# Fitting a nanobody to a bacterial YdhG-like protein

This site on a bacterial YdhG-like domain-containing protein poses a mixed chemical problem. Aromatic and aliphatic side chains lie among positively charged ones, spread over strands, helices and loops, and a binder must offer each part something worth the water it displaces. All structures and effects described here come from computational prediction rather than measurement, and real binding may differ.

Target sequence: MRTRQGAGYGNLVHFAAFKAHIGFYPGAAGIAAFESELQAYQHAKGSVQFPLGQPLPLELVKRIVRFRRAENLNKAAQKSAKK

Starting nanobody (VHH): QVQLVESGGALVQPGGSLRLSCAASGFISDLIAIRWYRQAPGKEREWVAAIDFLLDTTTYEDSVKGRFTISRDDARNTVYLQMNSLKPEDTAVYYCAAIDFIRLLYSYESGDYEHWGQGTQVTVSS

Computed backbone of the complex, before any changes:
Amino acid sequence: MRTRQGAGYGNLVHFAAFKAHIGFYPGAAGIAAFESELQAYQHAKGSVQFPLGQPLPLELVKRIVRFRRAENLNKAAQKSAKK
Amino acid sequence: QVQLVESGGALVQPGGSLRLSCAASGFISDLIAIRWYRQAPGKEREWVAAIDFLLDTTTYEDSVKGRFTISRDDARNTVYLQMNSLKPEDTAVYYCAAIDFIRLLYSYESGDYEHWGQGTQVTVSS
Repeated sequence: MRTRQGAGYGNLVHFAAFKAHIGFYPGAAGIAAFESELQAYQHAKGSVQFPLGQPLPLELVKRIVRFRRAENLNKAAQKSAKK
Repeated sequence: QVQLVESGGALVQPGGSLRLSCAASGFISDLIAIRWYRQAPGKEREWVAAIDFLLDTTTYEDSVKGRFTISRDDARNTVYLQMNSLKPEDTAVYYCAAIDFIRLLYSYESGDYEHWGQGTQVTVSS
């Protein structure tokens, strides 16, 4: 089962609800930056799965989301500096 | 399974200050936000302020901006609402509600993704 993107996160990351897991899509940079900590989970270049039968790793999710936010702010600052 | 307890409500004079607490216990690992609501006699419950734990951001309803501030103590699993410059219009029962991430993703259309406390009375009068 798939649900809509979570409020306040759609510009940075995406979440999807499946029958037995939550899909988290922080993008390739988000996965790569946290590869060692994501080894406990099935993951791909831009995605990771969190099984519903165990606690969600929200502290890890927070760090990845905040990394993506910082990355986006830095890109925006670089674009403004090139004008 | 999640329990929220509000405290700190009191009678205070206009212009005064109060700090409300929202203490969470039980299965709290899936909570991603705390929202404060209030309900005055004869009125609908209204949103006041929120803290989002993923982004670590706070938001406020326009009538309380600059007067109310959310803070938190992660060691005690407690969120605070500091209320300054209180007005008679702020008189209400104040509730905190915790947003459950699993319910939010799987029950968004039903709206059944909040865990509620019992409320604490704030009265602002001369």

Residues are numbered sequentially along each chain, not by an antibody scheme. Each design is compared with its parent, the best design up to that point.

## 1. Leu54→Asp/Leu55→Gln

What happens when two leucines in the binder's CDR2 loop turn polar?

Prediction: Leu54→Asp/Leu55→Gln is predicted to diminish binding, and the parent stays. In the parent, Leu54 rests against target Tyr9, Val61 and Lys62, with a backbone hydrogen bond to Arg66, while Leu55 covers target Gly8 and Tyr9. The mutant cannot be placed reliably. Lost nonpolar packing is a plausible cause, but the two mutations are not separated here.

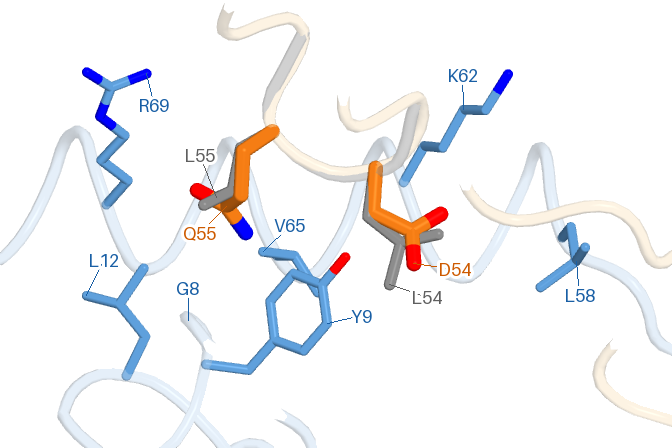
Leu54→Asp/Leu55→Gln laid onto the parent's pose, with old side chains gray, new ones orange and target residues, including Tyr9, Lys62 and Val65, blue. Each close-up shows one of several predicted models, with close polar atoms joined by dashes; only those that persist from model to model count as bonds in the text.

## 2. Phe101→Leu/Leu105→Val

How do two smaller hydrophobic residues fare in CDR3?

Prediction: Phe101→Leu/Leu105→Val is predicted to bind more tightly and becomes the parent. Binder residue 101 keeps target Phe15 and Leu56 but lets go of Leu58. Residue 105 also keeps Phe15, trading target Ile22 and a backbone hydrogen bond to Thr3 for Ala16 and Ala17. Elsewhere, the backbone of binder Leu55 gains a hydrogen bond to target Arg69. The smaller pair may sit more snugly against the target strand, though neither mutation can be credited alone.

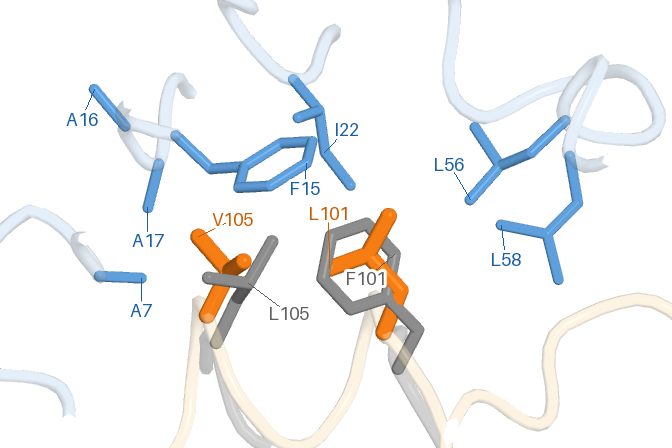
Phe101→Leu/Leu105→Val with target Phe15, Ala16, Ala17, Ile22, Leu56 and Leu58.

## 3. Tyr106→Phe

What does removing this CDR3 hydroxyl do?

Prediction: Tyr106→Phe is predicted to be harmless but brings no gain, so the parent is kept. Binder Tyr106 lies against target Ala17, Phe18, Ile22 and Leu52 and hydrogen bonds to the backbone of Phe18 and His21. Phenylalanine loses those bonds and the Phe18 contact but retains the rest. This suggests that the ring matters more than the hydroxyl.

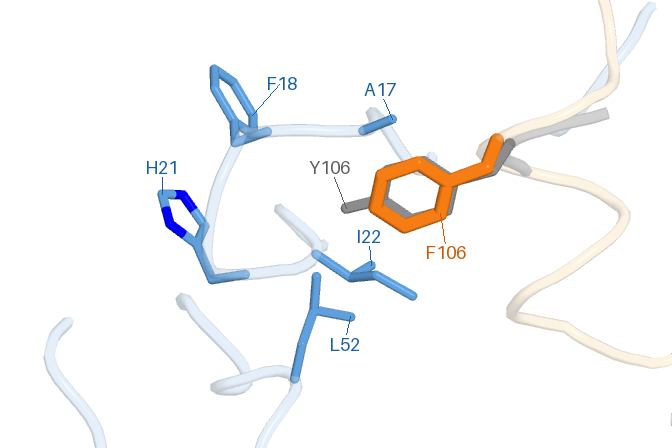
Tyr106→Phe among target Ala17, Phe18, His21, Ile22 and Leu52.

## 4. Ser29→Trp/Leu55→Gln

What follows from pairing a tryptophan in CDR1 with a glutamine in CDR2?

Prediction: With Ser29→Trp/Leu55→Gln, predicted affinity is much lower, and neither mutation is kept. The parent's Ser29 only grazes target Leu58, whereas its Leu55 leans on target Tyr9 and Arg69. No dependable binding arrangement emerges for the mutant. Added bulk at 29, added polarity at 55 or both could be responsible.

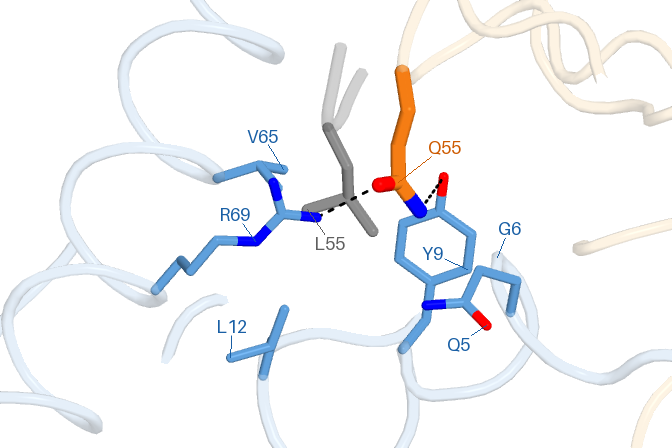
Leu55→Gln with target Tyr9, Leu12, Val65 and Arg69.

## 5. Ser29→Trp

What does the tryptophan do by itself?

Prediction: The predicted effect of Ser29→Trp is negative, so serine stays. Trp29 finds no lasting partner, and the nanobody shifts. Binder Asp30 now meets target Leu58, and binder Leu31 and Leu54 reach Phe15. However, binder Ile32 leaves Leu58, and the backbones of Phe53 and Leu54 lose their hydrogen bonds to target Arg66. The drop is smaller than in design 4, suggesting that Gln55 adds harm there.

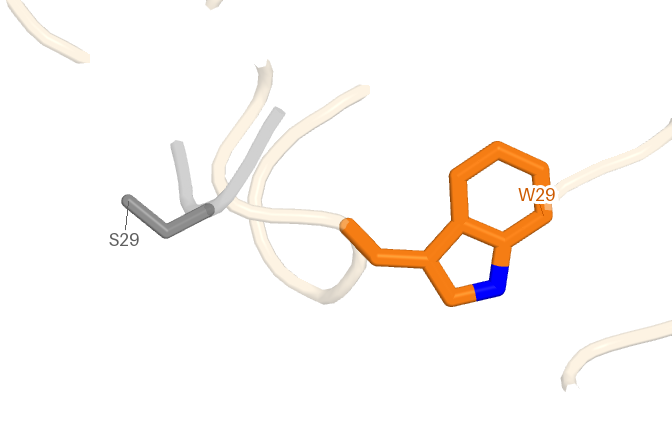
Ser29→Trp with the parent laid onto the new pose and no target residue near enough to draw.

## 6. Tyr106→Glu

How does a carboxylate compare with the aromatic ring?

Prediction: Tyr106→Glu is predicted to diminish binding greatly and is set aside. The mutant has no trustworthy pose. Glutamate would probably pay heavily to shed water beside target Ala17, Ile22 and Leu52, and it lacks the flat face that tyrosine and phenylalanine share.

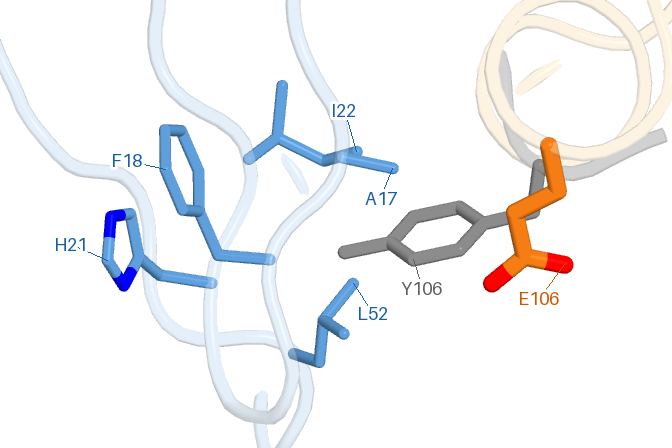
Tyr106→Glu with target Ala17, Phe18, His21, Ile22 and Leu52.

## 7. Leu55→Ile

Does it matter where this CDR2 side chain branches?

Prediction: Leu55→Ile leaves predicted affinity about the same, and the parent remains. Binder Leu55 contacts target Tyr9 and Arg69, with a backbone hydrogen bond to the latter. Ile55 instead touches Arg69 and Ala70 in a different pose. Another hydrophobic residue seems acceptable, although the changed pose makes this an imperfect comparison of local fit.

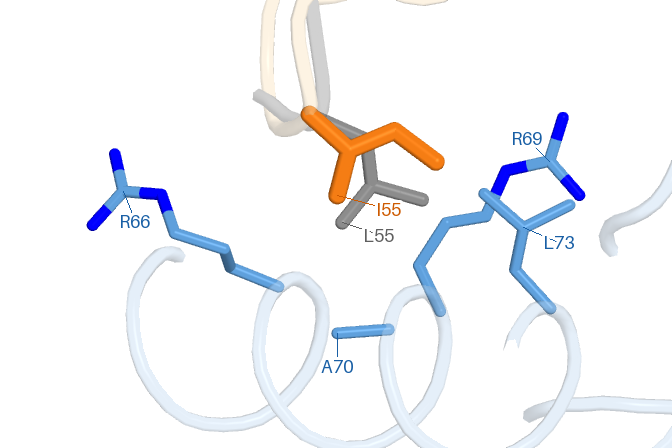
Leu55→Ile with the parent laid onto the new pose, near target Arg66, Arg69, Ala70 and Leu73.

## 8. Leu54→Glu

What happens when an acidic residue faces the target's basic helix?

Prediction: Leu54→Glu is predicted to bind far more weakly, so leucine is retained. Binder Leu54 nestles against target Tyr9, Leu58 and Lys62 while its backbone bonds to Arg66. With glutamate, no convincing complex forms. Despite the nearby positive charges, this spot appears to call for nonpolar packing, which the hydrocarbon stem of a lysine can support. The aspartate in design 1 fits that reading.

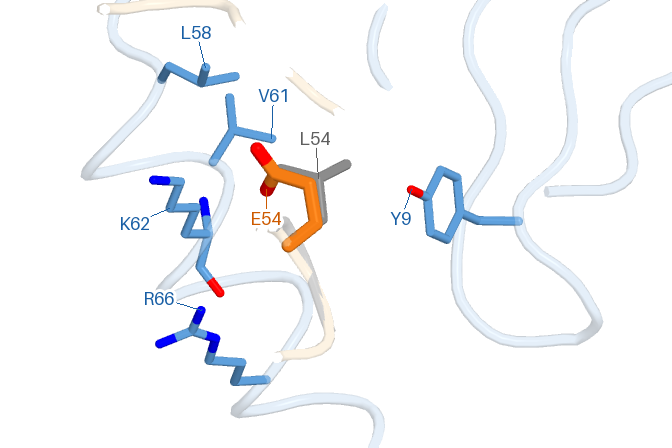
Leu54→Glu laid onto the parent's pose, with target Tyr9, Leu58, Val61, Lys62 and Arg66.

## 9. Ala33→Pro

What is the effect of a proline in CDR1?

Prediction: Ala33→Pro is predicted to be very harmful and is dropped. Binder Ala33 has no consistent contact with the target, yet the mutant's placement becomes uncertain. Contacts do not explain this. Proline restricts the backbone and removes an amide hydrogen, so it may distort the nanobody next to its own Ile32.

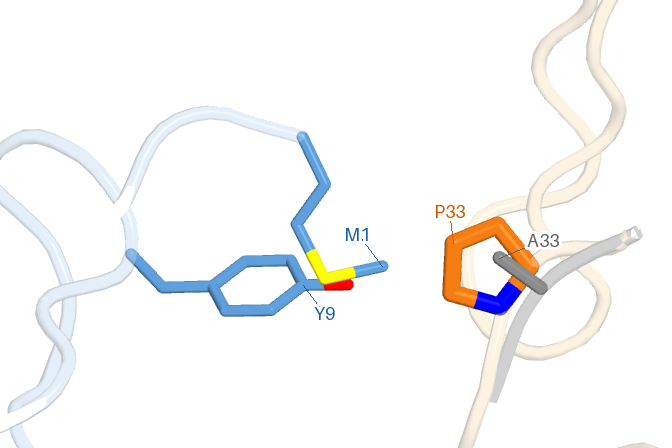
Ala33→Pro laid onto the parent's pose, with target Met1 and Tyr9.

## 10. Asp30→Asn

What changes when a CDR1 acid becomes an amide?

Prediction: Asp30→Asn is predicted to boost binding and is carried forward. Both side chains lie against target Leu56, so the contacts alone offer no explanation. One possibility is that a neutral amide is easier than a charge to hold beside leucine.

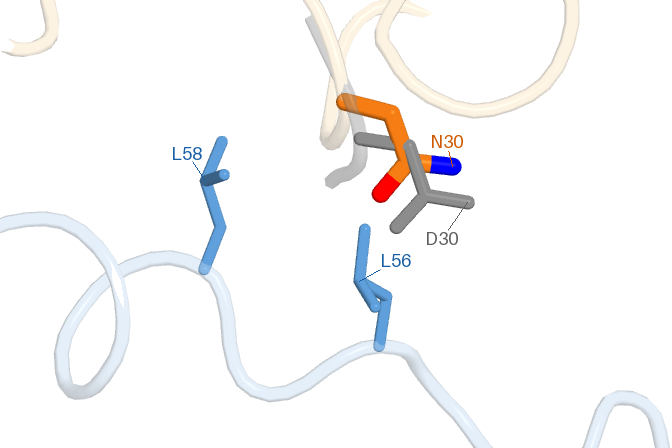
Asp30→Asn beside target Leu56 and Leu58.

## 11. Tyr106→Thr

How does a shorter hydroxyl-bearing residue perform here?

Prediction: Predicted affinity is lower for Tyr106→Thr, and the parent stands. Binder Thr106 merely brushes target Ala17, giving up tyrosine's packing with Phe18, Ile22 and Leu52 along with its hydrogen bonds. Since phenylalanine manages without those bonds, the missing ring is the likelier cause.

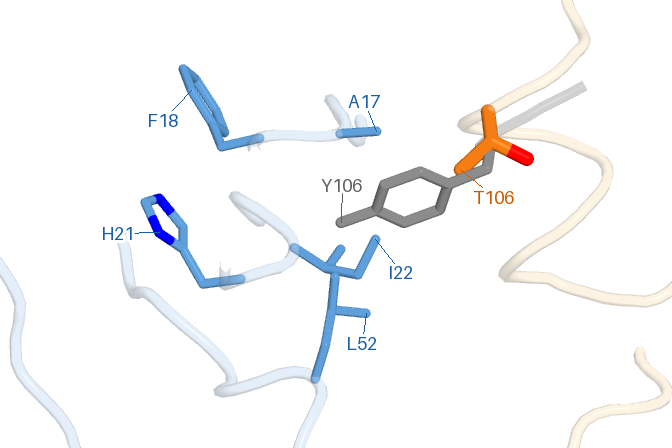
Tyr106→Thr with target Ala17, Phe18, His21, Ile22 and Leu52.

## 12. Leu101→Arg

What does a long, positively charged side chain do in CDR3?

Prediction: The predicted effect of Leu101→Arg is strongly negative, so it is not adopted. Binder Leu101 sits against target Phe15 and Leu56, while the arginine variant finds no reliable position. Burying a charged group against these oily residues is probably too costly.

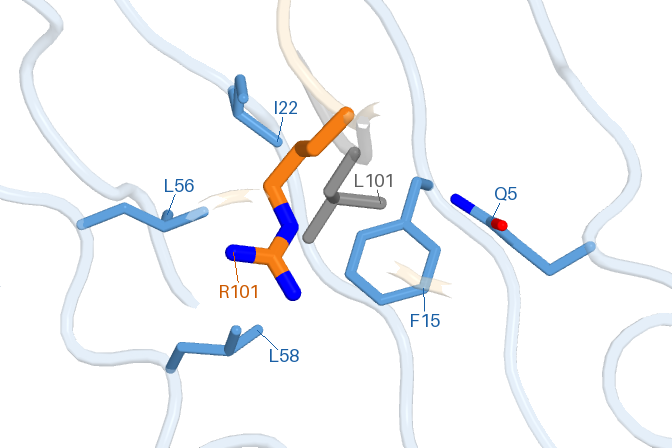
Leu101→Arg laid onto the parent's pose, with target Phe15, Ile22, Leu56 and Leu58.

## 13. Leu104→Tyr

What happens when this CDR3 leucine becomes aromatic?

Prediction: Leu104→Tyr is predicted to be helpful and gives the new parent. Binder Leu104 touches target Gln5, whereas Tyr104 lies against Ala7 and Tyr9 and hydrogen bonds to the backbone of Gly8. Binder Leu55 and Tyr108 pick up target Gly10 and Ala7, respectively, although binder Leu101 loses target Leu56. Tyrosine may suit this strand because its small residues leave room for a ring and expose the backbone.

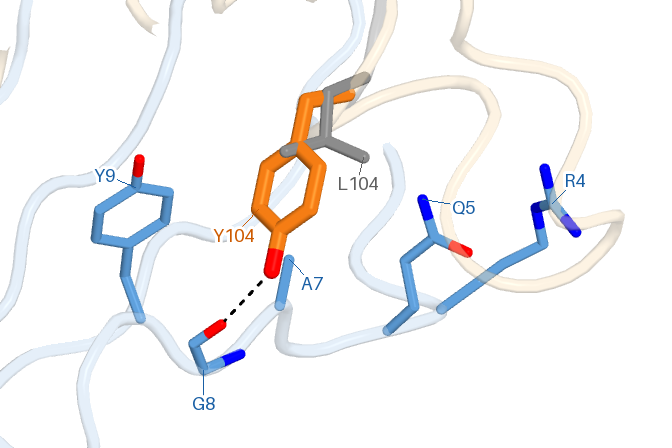
Leu104→Tyr with target Arg4, Gln5, Ala7, Gly8 and Tyr9.

## 14. Leu31→Tyr/Leu101→Ile

How does a CDR1 tyrosine combine with a CDR3 isoleucine?

Prediction: Leu31→Tyr/Leu101→Ile is predicted to bind much more weakly, and both leucines stay. Binder residue 31 hardly reaches target Leu58 in either form. Ile101 keeps target Phe15 and even adds Leu56 and Leu58. These contacts do not account for the decline, and neither mutation can be singled out. Touching more residues need not mean a better fit.

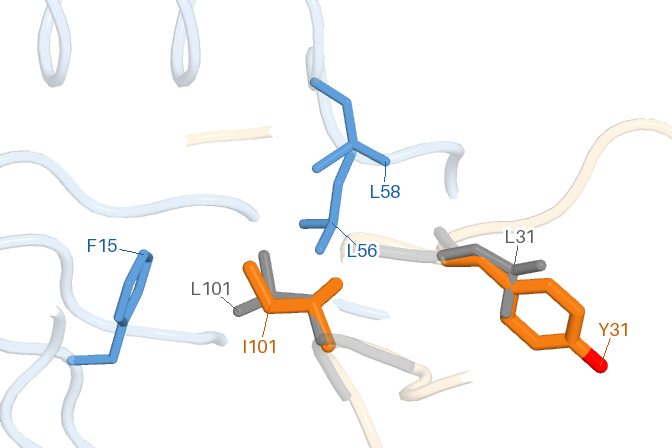
Leu31→Tyr/Leu101→Ile with target Phe15, Leu56 and Leu58.

## 15. Ser29→Met

How does a flexible hydrophobic residue fare at this CDR1 position?

Prediction: Ser29→Met is predicted to diminish binding sharply, leaving the parent in place. Met29 loses serine's faint touch on target Leu58, and the pose moves. Binder Ile28, Asn30 and Leu31 gain target Ile22, Leu58 and Phe15, respectively. Meanwhile, binder Ile32 loses target Tyr9 and Leu58, and binder Phe53 loses its backbone bond to Arg66. As with tryptophan, a larger residue here seems to unseat contacts elsewhere.

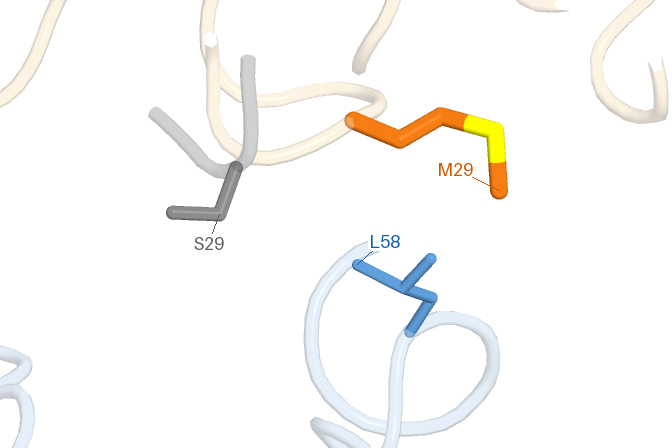
Ser29→Met with the parent laid onto the new pose, near target Leu58.

## 16. Tyr106→Trp

What does a larger ring system do at this CDR3 position?

Prediction: Tyr106→Trp is predicted to be harmful, so tyrosine is kept. Binder Trp106 still meets target Ala17 and Phe18 and adds Met1 and Gln5, but it loses Ile22, Leu52 and the hydrogen bonds. It may be too large to settle where tyrosine and phenylalanine fit.

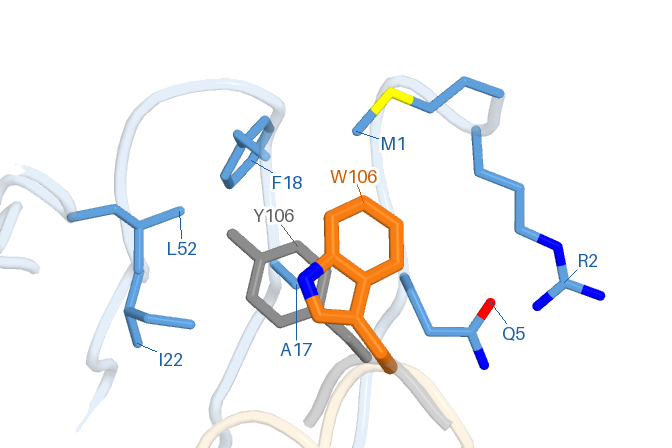
Tyr106→Trp with target Met1, Gln5, Ala17, Phe18, Ile22 and Leu52.

## What this target wants from a binder

Design 13 is the best overall, carrying Asp30→Asn/Phe101→Leu/Leu104→Tyr/Leu105→Val. Its predicted affinity is far higher than that of the start, and its interface is modelled with moderate confidence.

Final sequence: QVQLVESGGALVQPGGSLRLSCAASGFISNLIAIRWYRQAPGKEREWVAAIDFLLDTTTYEDSVKGRFTISRDDARNTVYLQMNSLKPEDTAVYYCAAIDLIRYVYSYESGDYEHWGQGTQVTVSS

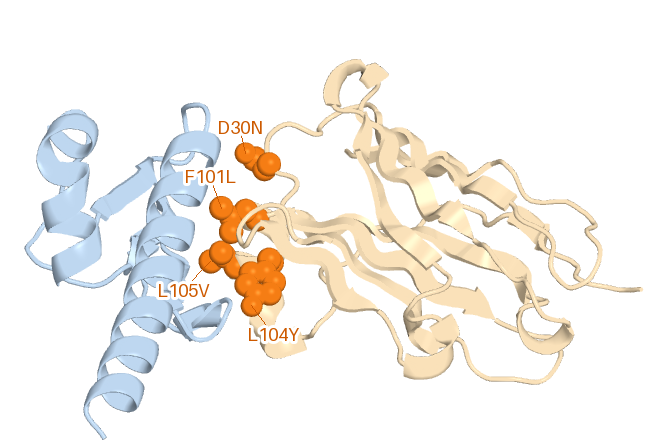
The whole final complex, with the target pale blue, the binder pale orange and side chains that differ from the start as orange spheres.

In CDR3, the predictions favor uncharged side chains of well-matched size. Binder position 106 does best with a single aromatic ring against target Ala17, Ile22 and Leu52, its hydroxyl being optional. Tyrosine at 104 supplies packing and a hydrogen bond along target Ala7 to Tyr9. Binder Leu101 and Val105, favored as a pair, cover target Phe15.

In CDR2, they favor hydrophobic residues at 54 and 55 around target Tyr9, which also hydrogen bonds to binder Asp52, while the backbones of 53 and 54 engage target Arg66. In CDR1, they favor a small serine at 29 and a neutral asparagine at 30, with Ile32 resting on target Tyr9 and Leu58.

The predictions argue against acids at binder positions 54 and 106, arginine at 101, threonine or tryptophan at 106, bulky residues at 29, proline at 33, and the pairing of Tyr31 with Ile101.